The target is the growth inhibitor PemK from an Actinomycetes bacterium.

Target sequence: MIPRTGEIWWVEYGQPHPQQPALQRPALVISPAEPETWSYENLVTIPFTKRNRNKFSEVQIDPSSDTGLSMTSWAQCELVRSMPSNSFLHRMGYIDSESWHRIRWTVQSFLDFD

Starting antibody Fv, with heavy (HC) and light (LC) chains each numbered sequentially: VH: QVQLQESGPGLVAPSQSLSITCTVSGFSLTQYDVNWVRQPPGKGLEWLGMILPNGRAKYNSALKSRLSISKDNSKSQVFLKMNSLHTDDTARYYCARNDYPIMLYWGQGTTLTVSS VL: DIVLTQSPASLSASVGETVTITCRASGNINTYLAWYQQKQGKSPQLLVYYASKLADGVPSRFSGSGSGTQYSLKINSLQPEDFGSYYCQHHLNLRLTFGGGTKLEIK

A model of the two together, with the target as the first chain:
Amino acid sequence: MIPRTGEIWWVEYGQPHPQQPALQRPALVISPAEPETWSYENLVTIPFTKRNRNKFSEVQIDPSSDTGLSMTSWAQCELVRSMPSNSFLHRMGYIDSESWHRIRWTVQSFLDFD
Amino acid sequence: QVQLQESGPGLVAPSQSLSITCTVSGFSLTQYDVNWVRQPPGKGLEWLGMILPNGRAKYNSALKSRLSISKDNSKSQVFLKMNSLHTDDTARYYCARNDYPIMLYWGQGTTLTVSS
Amino acid sequence: DIVLTQSPASLSASVGETVTITCRASGNINTYLAWYQQKQGKSPQLLVYYASKLADGVPSRFSGSGSGTQYSLKINSLQPEDFGSYYCQHHLNLRLTFGGGTKLEIK
């Protein structure tokens, strides 16, 4: 399966510290994934956390069968990051429209393309 | 309880500058956008701009050259400045908190009259 | 910037009638649209967001619809408290732009 825009995947982010296990997180795919225009070598992600840090930059996503999230999570919009396609382990689900809109708004606030 | 309160000069001469303060309570300016909206007498609402939690401001492009929006997070204040005033700038000026995607909490507004 | 064009600019109707107000966007706004009601002398109040979601406490006689560039607000069985001004507003690309408004008056 090829990760597509708006899908939530379980993603391998690597080891944050040599003494800690490799970090695996749910992540939202935000890059275009149309097969005719993209090689899928690298995809742009927003990772989720289950810690509520009460930050504007972290968008709350409630669990649902559509998202595949088992608990309330926060999309960490400041941590937009490109990940190689082999880091995508399995698809969990897809983002709801309301959450997508808020994440898009929040990501735009960190990009200076006005 | 979330509250917003506008305060401004009331009456200003043409070609002068406007300075209006929005004082907020019940929430942090690091968590919510605050918007400025005006309404001329008998006319519709016009979005002027907003200040984002990170301190970036966005403006109505038609008015951008005359507007400046800033804030002081520690004083819970948002500032609207507009220069080169015309009589057409006569309006009620509101600040409103954006609970994306909606402006749920509004101030009462303060009236500005631009007259000689 | 996206321009919102509301029609009609004013509308007269009787209690019990059904009315429809429209909002046309100059470009695709993908349902990033809200409707507000403003009574004379009051601040605007939210009715609908994301084109079709009713805000908490809004009577079910209000409904929003639309996609792309064409949106509408429908009020079934008008009540005396529904008279006032109505504004559409988009919330896309870090912009919050209002339509010109529709004044709804009792006939």
């Amino acid at each position: 399966m090829i990760p597509r825009t708006g899908e939530i995947w379980w993603v391998e982010y690597g080891q944050p510290h040599p003494q800690q296990p490799a970090l695996q997180r749910p992540a939202l795919v935000i890059s275009p994934a149309e097969p005719e225009t993209w090689s899928y070598e690298n995809l742009v992600t927003i990772p989720f956390t289950k810690r509520n840090r009460n930050k504007f930059s972290e968008v709350q996503i409630d669990p649902s069968s559509d998202t595949g999230l088992s608990m309330t999570s926060w999309a960490q919009c400041e941590l937009v990051r490109s990940m190689p396609s082999n880091s995508f382990l399995h698809r969990m689900g897809y983002i709801d429209s309301e959450s997508w809109h808020r994440i898009r708004w929040t990501v735009q606030s960190f990009l200076d393309f006005d | 309880q979330v509250q917003l309160q506008e305060s401004g000069p009331g009456l200003v001469a043409p070609s002068q500058s406007l300075s209006i303060t929005c004082t907020v309570s019940g929430f942090s300016l690091t968590q919510y956008d605050v918007n400025w909206v005006r309404q001329p007498p008998g006319k519709g609402l016009e979005w002027l701009g907003m200040i984002l939690p990170n301190g970036r401001a966005k403006y109505n492009s038609a008015l951008k050259s005359r507007l400046s929006i800033s804030k002081d997070n520690s004083k819970s204040q948002v500032f609207l400045k507009m220069n080169s005033l015309h009589t057409d700038d006569t309006a009620r000026y509101y600040c409103a908190r954006n609970d994306y995607p909606i402006m749920l909490y509004w101030g009462q507004g303060t009236t500005l009259t631009v007259s000689s | 910037d996206i321009v919102l064009t509301q029609s009609p600019a004013s509308l007269s109707a009787s209690v019990g009638e059904t009315v429809t107000i429209t909002c046309r966007a100059s470009g695709n706004i993908n349902t990033y649209l809200a409707w507000y009601q403003q009574k004379q002398g009051k601040s605007p109040q939210l009715l609908v967001y994301y084109a079709s979601k009713l805000a908490d406490g809004v009577p079910s006689r209000f409904s929003g619809s639309g996609s792309g560039t064409q949106y509408s607000l429908k009020i079934n069985s008008l009540q005396p408290e529904d008279f006032g001004s109505y504004y559409c507003q988009h919330h896309l690309n870090l912009r919050l732009t209002f339509g010109g408004g529709t004044k709804l008056e009792i006939k």

All structures and binding changes described here are computed predictions, not experimental observations.

## Variant 1: HC M103I

HC M103, in CDR-H3, has no persistent contact with the target. With isoleucine, the design comes out far behind in the prediction. No reliable binding mode emerges, and the contacts do not explain why, although a β-branched residue might disturb the loop's shape.

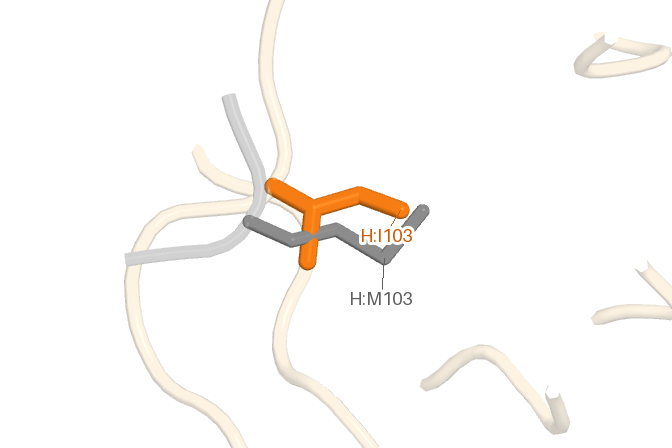
HC M103I overlaid on the parent's pose, with the old side chain gray, the new one orange and no target residue (blue in these close-ups) near enough to show. The close-ups each come from a single predicted structure, whose polar contacts are dashed; the discussion ignores those that don't recur across predictions.

## Variant 2: LC N93Q

LC N93, in CDR-L3, hydrogen-bonds to target R104 and Q108. The glutamine variant is a poorer predicted binder. Despite new contacts elsewhere, the longer side chain only grazes the target, suggesting that its amide is badly placed for those bonds.

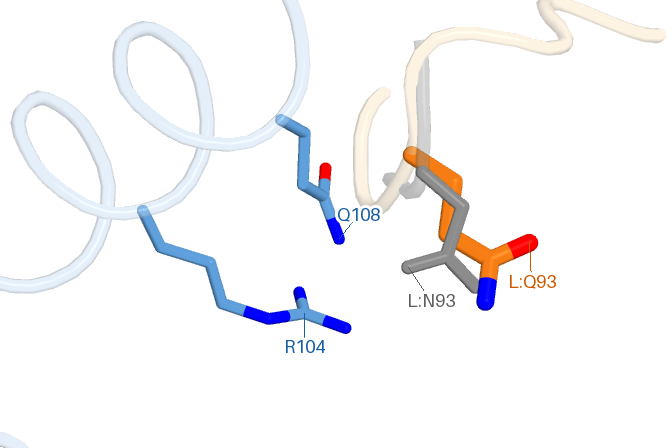
LC N93Q beside target R104 and Q108.

## Variant 3: HC R56Q

HC R56, in CDR-H2, hydrogen-bonds to the backbone of target S109 and L111 and forms a salt bridge with D112. Glutamine is predicted to destabilize the complex severely. The model finds no convincing pose, perhaps because a shorter, neutral side chain cannot serve both the helix end and the acidic tail beyond it.

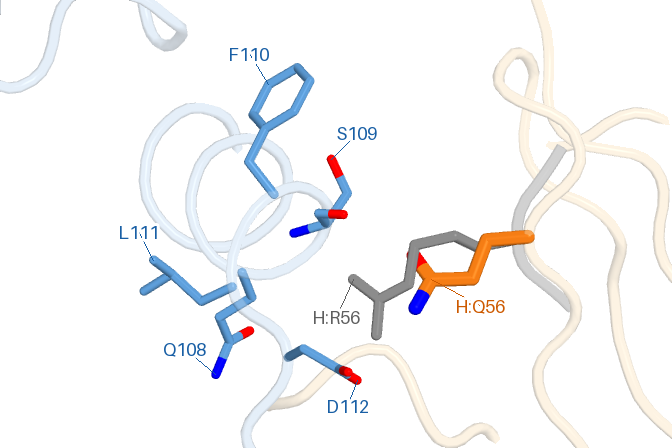
HC R56Q overlaid on the parent's pose, near target Q108 through D112.

## Variant 4: HC P101F

HC P101, in CDR-H3, makes no lasting target contact. Phenylalanine comes out ahead in the prediction, and this variant becomes the parent sequence. The ring lies against target H101, R102 and W105, while HC Y100 gives up H101 and gains V59 and a backbone hydrogen bond to W105. Covering more of this helix face with an aromatic side chain probably supplies the benefit.

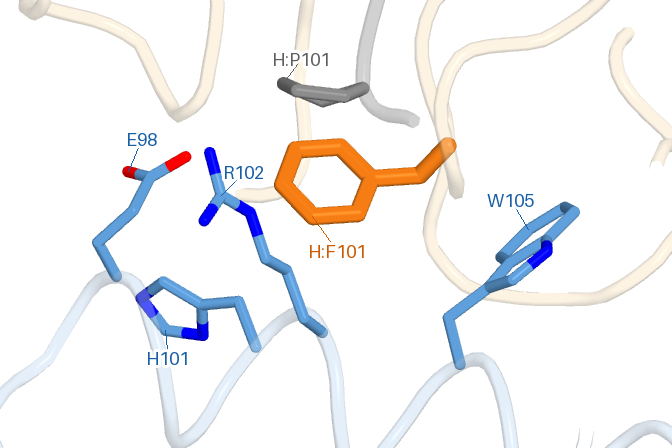
HC P101F with target E98, H101, R102 and W105.

## Variant 5: HC R56Y

In the new parent, HC R56 bonds to the target S109 backbone and pairs with D112. Tyrosine makes a much poorer predicted binder, with no dependable pose. Like glutamine, it presumably cannot replace a flexible, charged hydrogen-bond donor.

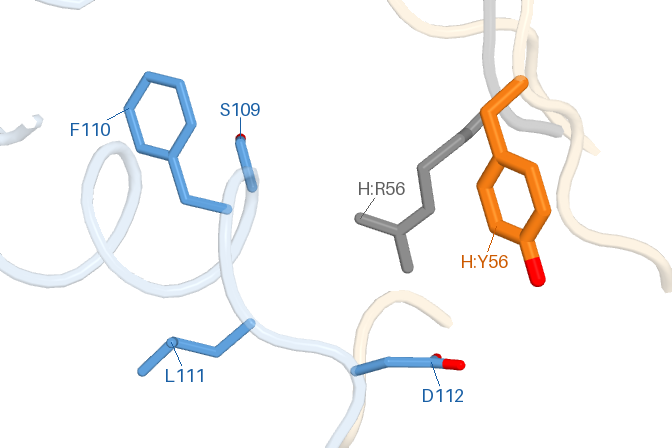
HC R56Y overlaid on the parent's pose, near target S109 through D112.

## Variant 6: LC N93S

LC N93 now only brushes target W105 and Q108. Serine leaves predicted binding essentially unchanged, and the parent is kept. Its contact is equally faint, so the position appears to contribute little in this parent.

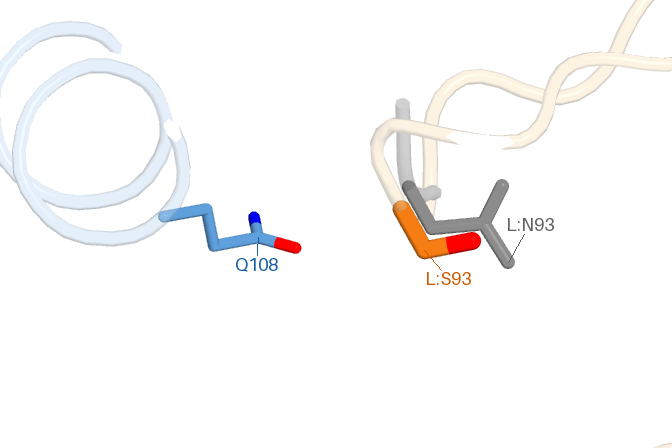
LC N93S beside target Q108.

## Variant 7: HC N98L

HC N98, in CDR-H3, lies at the fringe of target W105. Leucine is predicted to destabilize the complex. It does rest against the tryptophan, but LC Y49 loses target E98 and the LC L92 backbone loses R104. The added packing may come at the cost of shifting the light chain.

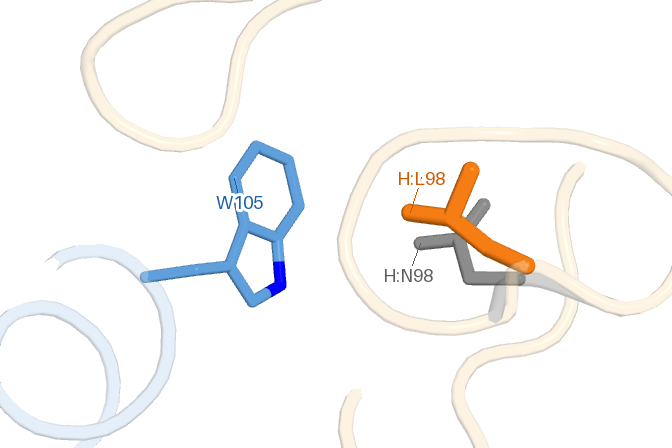
HC N98L beside target W105.

## Variant 8: HC P53A + LC H91N + LC L94R

HC P53 rests on target F56, LC H91 skims R104 and W105, and LC L94 lies against W105 and Q108. The combination falls far behind in the prediction. All the new residues touch the target, with LC R94 bonding to the W105 backbone, yet HC D33, M50 and Y100 lose interactions with W105. Disruption around that tryptophan is a plausible cause, though no single substitution can be blamed.

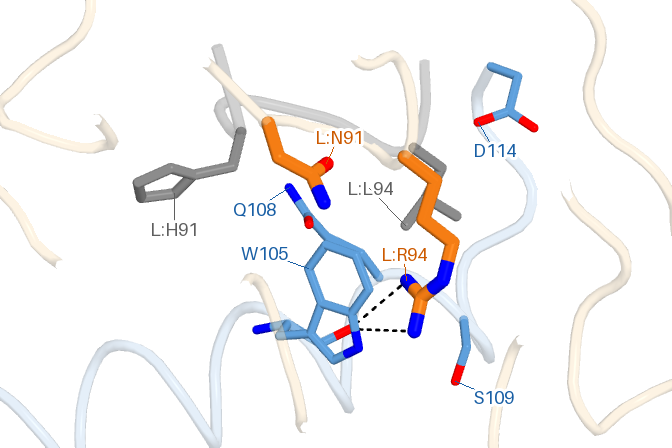
LC L94R and LC H91N with target W105, Q108, S109 and D114.

## Variant 9: LC Y50P

LC Y50, in CDR-L2, packs against target H101 and hydrogen-bonds to it. Proline gives a poorer predicted binder. It leaves H101 and scarcely reaches E98, which neighboring LC Y49 also releases. Its small ring and constrained backbone probably weaken this edge of the interface.

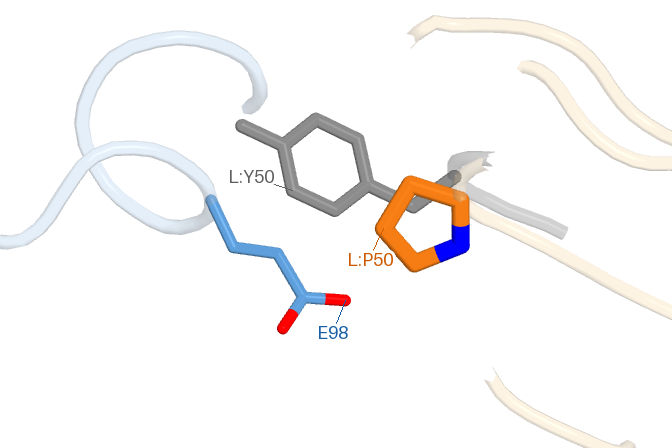
LC Y50P near target E98, with the parent overlaid on the variant's pose.

## Variant 10: HC N54L + LC Y50L + LC L92G

HC N54 lightly contacts target F56 and S109, LC Y50 engages H101, and LC L92 bonds to R104 through its own backbone. Together, the substitutions are predicted to stabilize the complex, and all are carried forward. HC L54 settles against target F56 and F110, LC L50 keeps the H101 packing without the hydrogen bond, and LC G92 retains the backbone bond. Leucine suits a pair of phenylalanines, but this variant cannot apportion the credit.

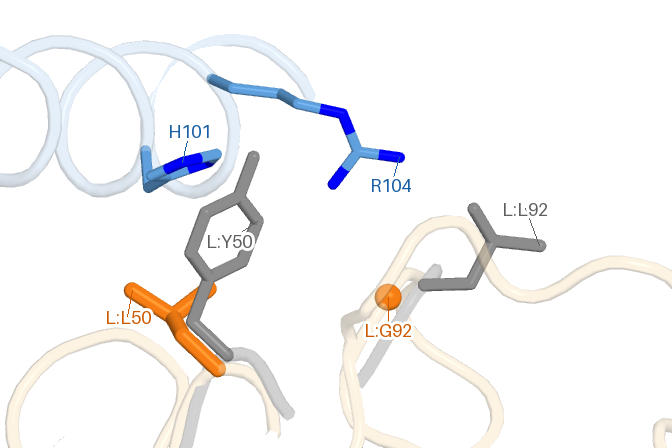
LC L92G and LC Y50L with target H101 and R104.

## Variant 11: LC G92L

LC G92 holds target R104 through its backbone. Restoring leucine comes out level in the prediction, so glycine stays. The backbone bond persists and another forms to target Q108, while HC R56 loses its bond to L111. The previous gain therefore probably comes from HC N54L, LC Y50L or both.

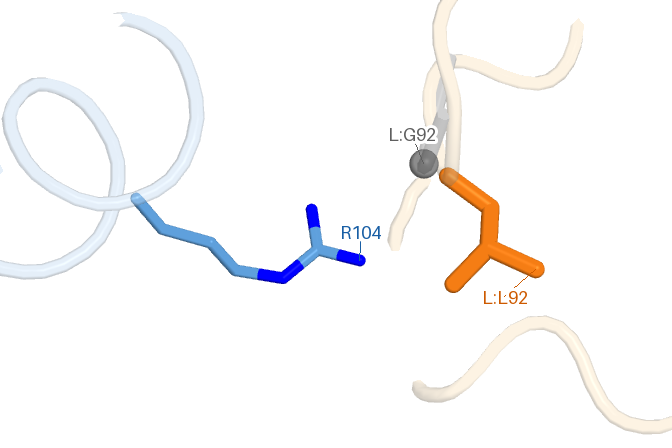
LC G92L beside target R104.

## Variant 12: HC Y100I

HC Y100 spans target V59, R102 and W105, and its backbone bonds to W105. The isoleucine variant comes out behind in the prediction. It keeps R102 and W105 but misses V59, and LC Y32 loses its hydrogen bonds to target H101 and R104. Tyrosine's reach from the helix to the nearby strand seems to matter.

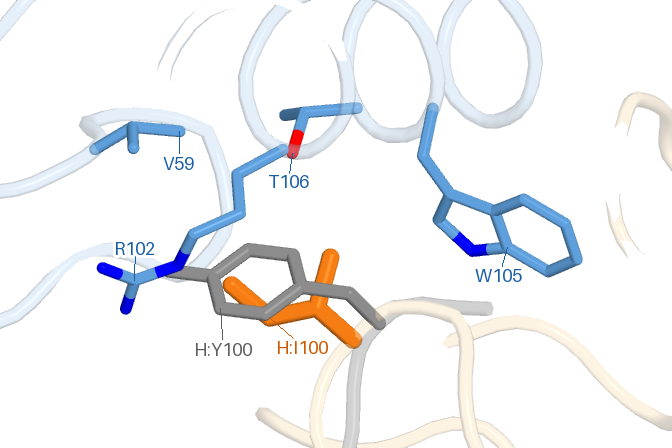
HC Y100I with target V59, R102, W105 and T106.

## Variant 13: HC P53M + HC R56H + LC L94T

HC P53 touches target F56, HC R56 engages L111 and D112, and LC L94 covers W105 and Q108. This variant is a far poorer predicted binder. Methionine keeps F56, but histidine offers D112 a hydrogen bond in place of the salt bridge and misses L111. Threonine loses Q108, and LC L96 leaves target W105. The histidine result resembles the earlier arginine replacements, though the other substitutions may contribute.

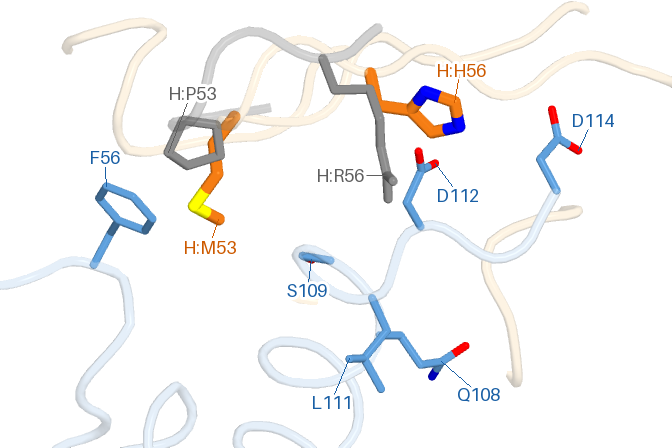
HC R56H and HC P53M with target F56, Q108, S109, L111, D112 and D114.

## Variant 14: HC Y100M + HC F101R + LC L94V

HC Y100, HC F101 and LC L94 all press against target W105 and its surroundings. Replacing them together is predicted to destabilize the complex greatly, and no credible pose remains. Lost aromatic surface and a positive charge near target R102 could both play a part, but their effects cannot be separated.

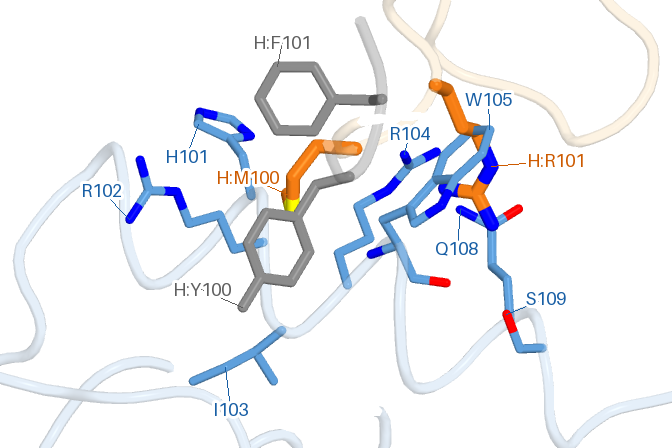
HC Y100M and HC F101R overlaid on the parent's pose, near target H101 through W105, Q108 and S109.

## Variant 15: HC F101Y

HC F101 lies on target H101, R102 and W105. Tyrosine makes no appreciable difference in the prediction, and phenylalanine is retained. The same contacts form, suggesting that the ring does the work and the hydroxyl is merely tolerated.

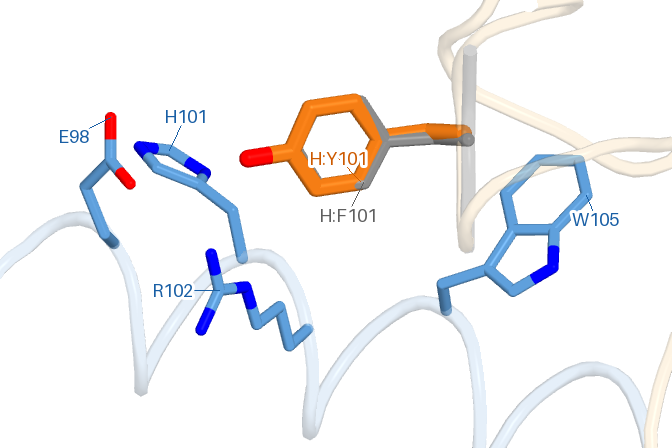
HC F101Y with target E98, H101, R102 and W105.

## Variant 16: HC N98H

HC N98 still has only marginal contact with target W105. Histidine yields a poorer predicted binder. It packs against the tryptophan, as leucine did, while HC R56 loses its bond to target L111. Extra bulk here, whether polar or nonpolar, appears to unsettle contacts elsewhere.

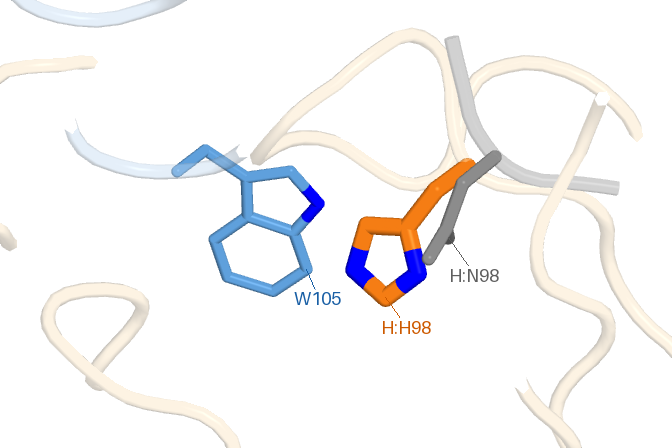
HC N98H beside target W105.

## Variant 17: HC L52N

HC L52, in CDR-H2, just reaches target S109. Asparagine comes out ahead in the prediction and enters the parent sequence. Its amide hydrogen-bonds to both the side chain and backbone of S109, probably satisfying polar groups that leucine could not. HC R56 moves its backbone bond from target L111 to F110 and gives up the D112 salt bridge, so that ion pair alone is unlikely to explain the arginine's value.

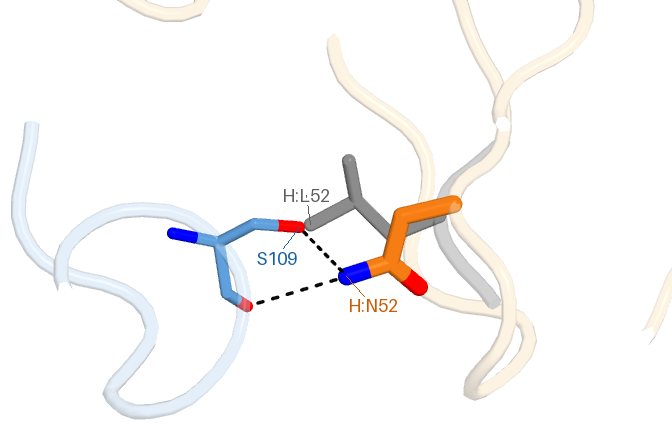
HC L52N beside target S109.

## Variant 18: HC R56H + HC Y100H + LC L96Y

HC R56 contacts the target F110 backbone and D112, HC Y100 bridges V59, R102 and W105, and LC L96 rests on W105. The variant ends up far behind in the prediction, without a trustworthy pose. It alters heavy-chain positions that were already sensitive to change, so the effect of LC L96Y remains unknown.

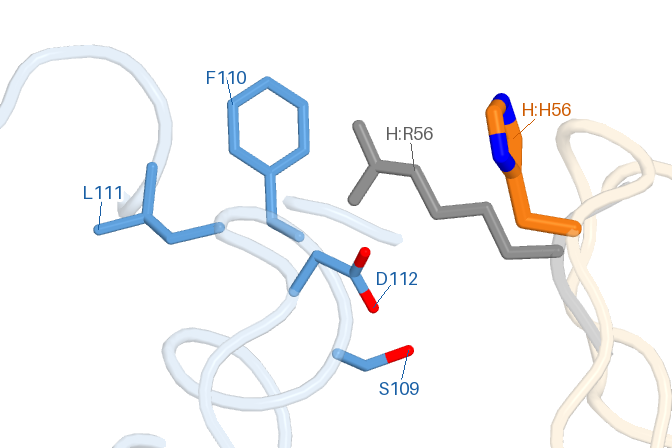
HC R56H overlaid on the parent's pose, near target S109 through D112.

## What the target asks of a binder

The best design is variant 17, a far better predicted binder than the starting antibody, with a confidently modelled interface. It carries HC L52N + HC N54L + HC P101F + LC Y50L + LC L92G.

Its sequence: VH: QVQLQESGPGLVAPSQSLSITCTVSGFSLTQYDVNWVRQPPGKGLEWLGMINPLGRAKYNSALKSRLSISKDNSKSQVFLKMNSLHTDDTARYYCARNDYFIMLYWGQGTTLTVSS VL: DIVLTQSPASLSASVGETVTITCRASGNINTYLAWYQQKQGKSPQLLVYLASKLADGVPSRFSGSGSGTQYSLKINSLQPEDFGSYYCQHHGNLRLTFGGGTKLEIK

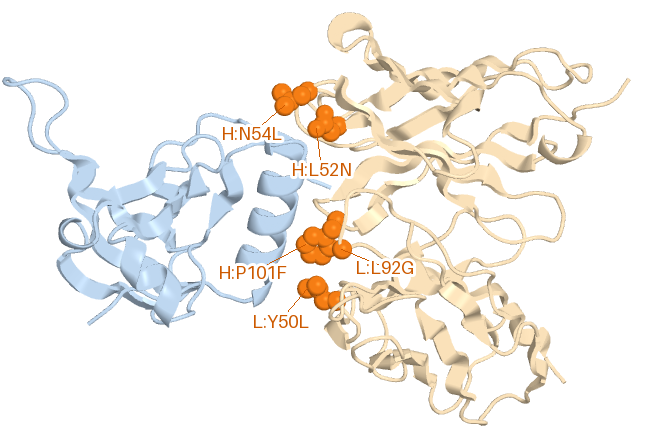
The whole complex, with the target pale blue, the binder pale orange and the substituted side chains as orange spheres.

The predictions favor an interface centered on target W105, enclosed by HC M50, Y100 and F101 and LC L94 and L96, with a hydrogen bond from HC D33. They favor tyrosine over isoleucine at HC 100 and either phenylalanine or tyrosine at HC 101. At target H101, leucine or tyrosine at LC 50 preserves the packing.

Near the end of the helix, the modelled preference is for an amide at HC 52 facing target S109 and arginine at HC 56 reaching the backbone. Leucine at HC 54 fits target F56 and F110, although it was never tested alone. HC K58 and LC R95 supply positive charge to the target's acidic tail.

The predictions disfavor replacing HC R56, enlarging HC N98, and introducing isoleucine at HC 103, proline at LC 50 or glutamine at LC 93. Added contact with target W105 is not enough if the surrounding interactions are lost.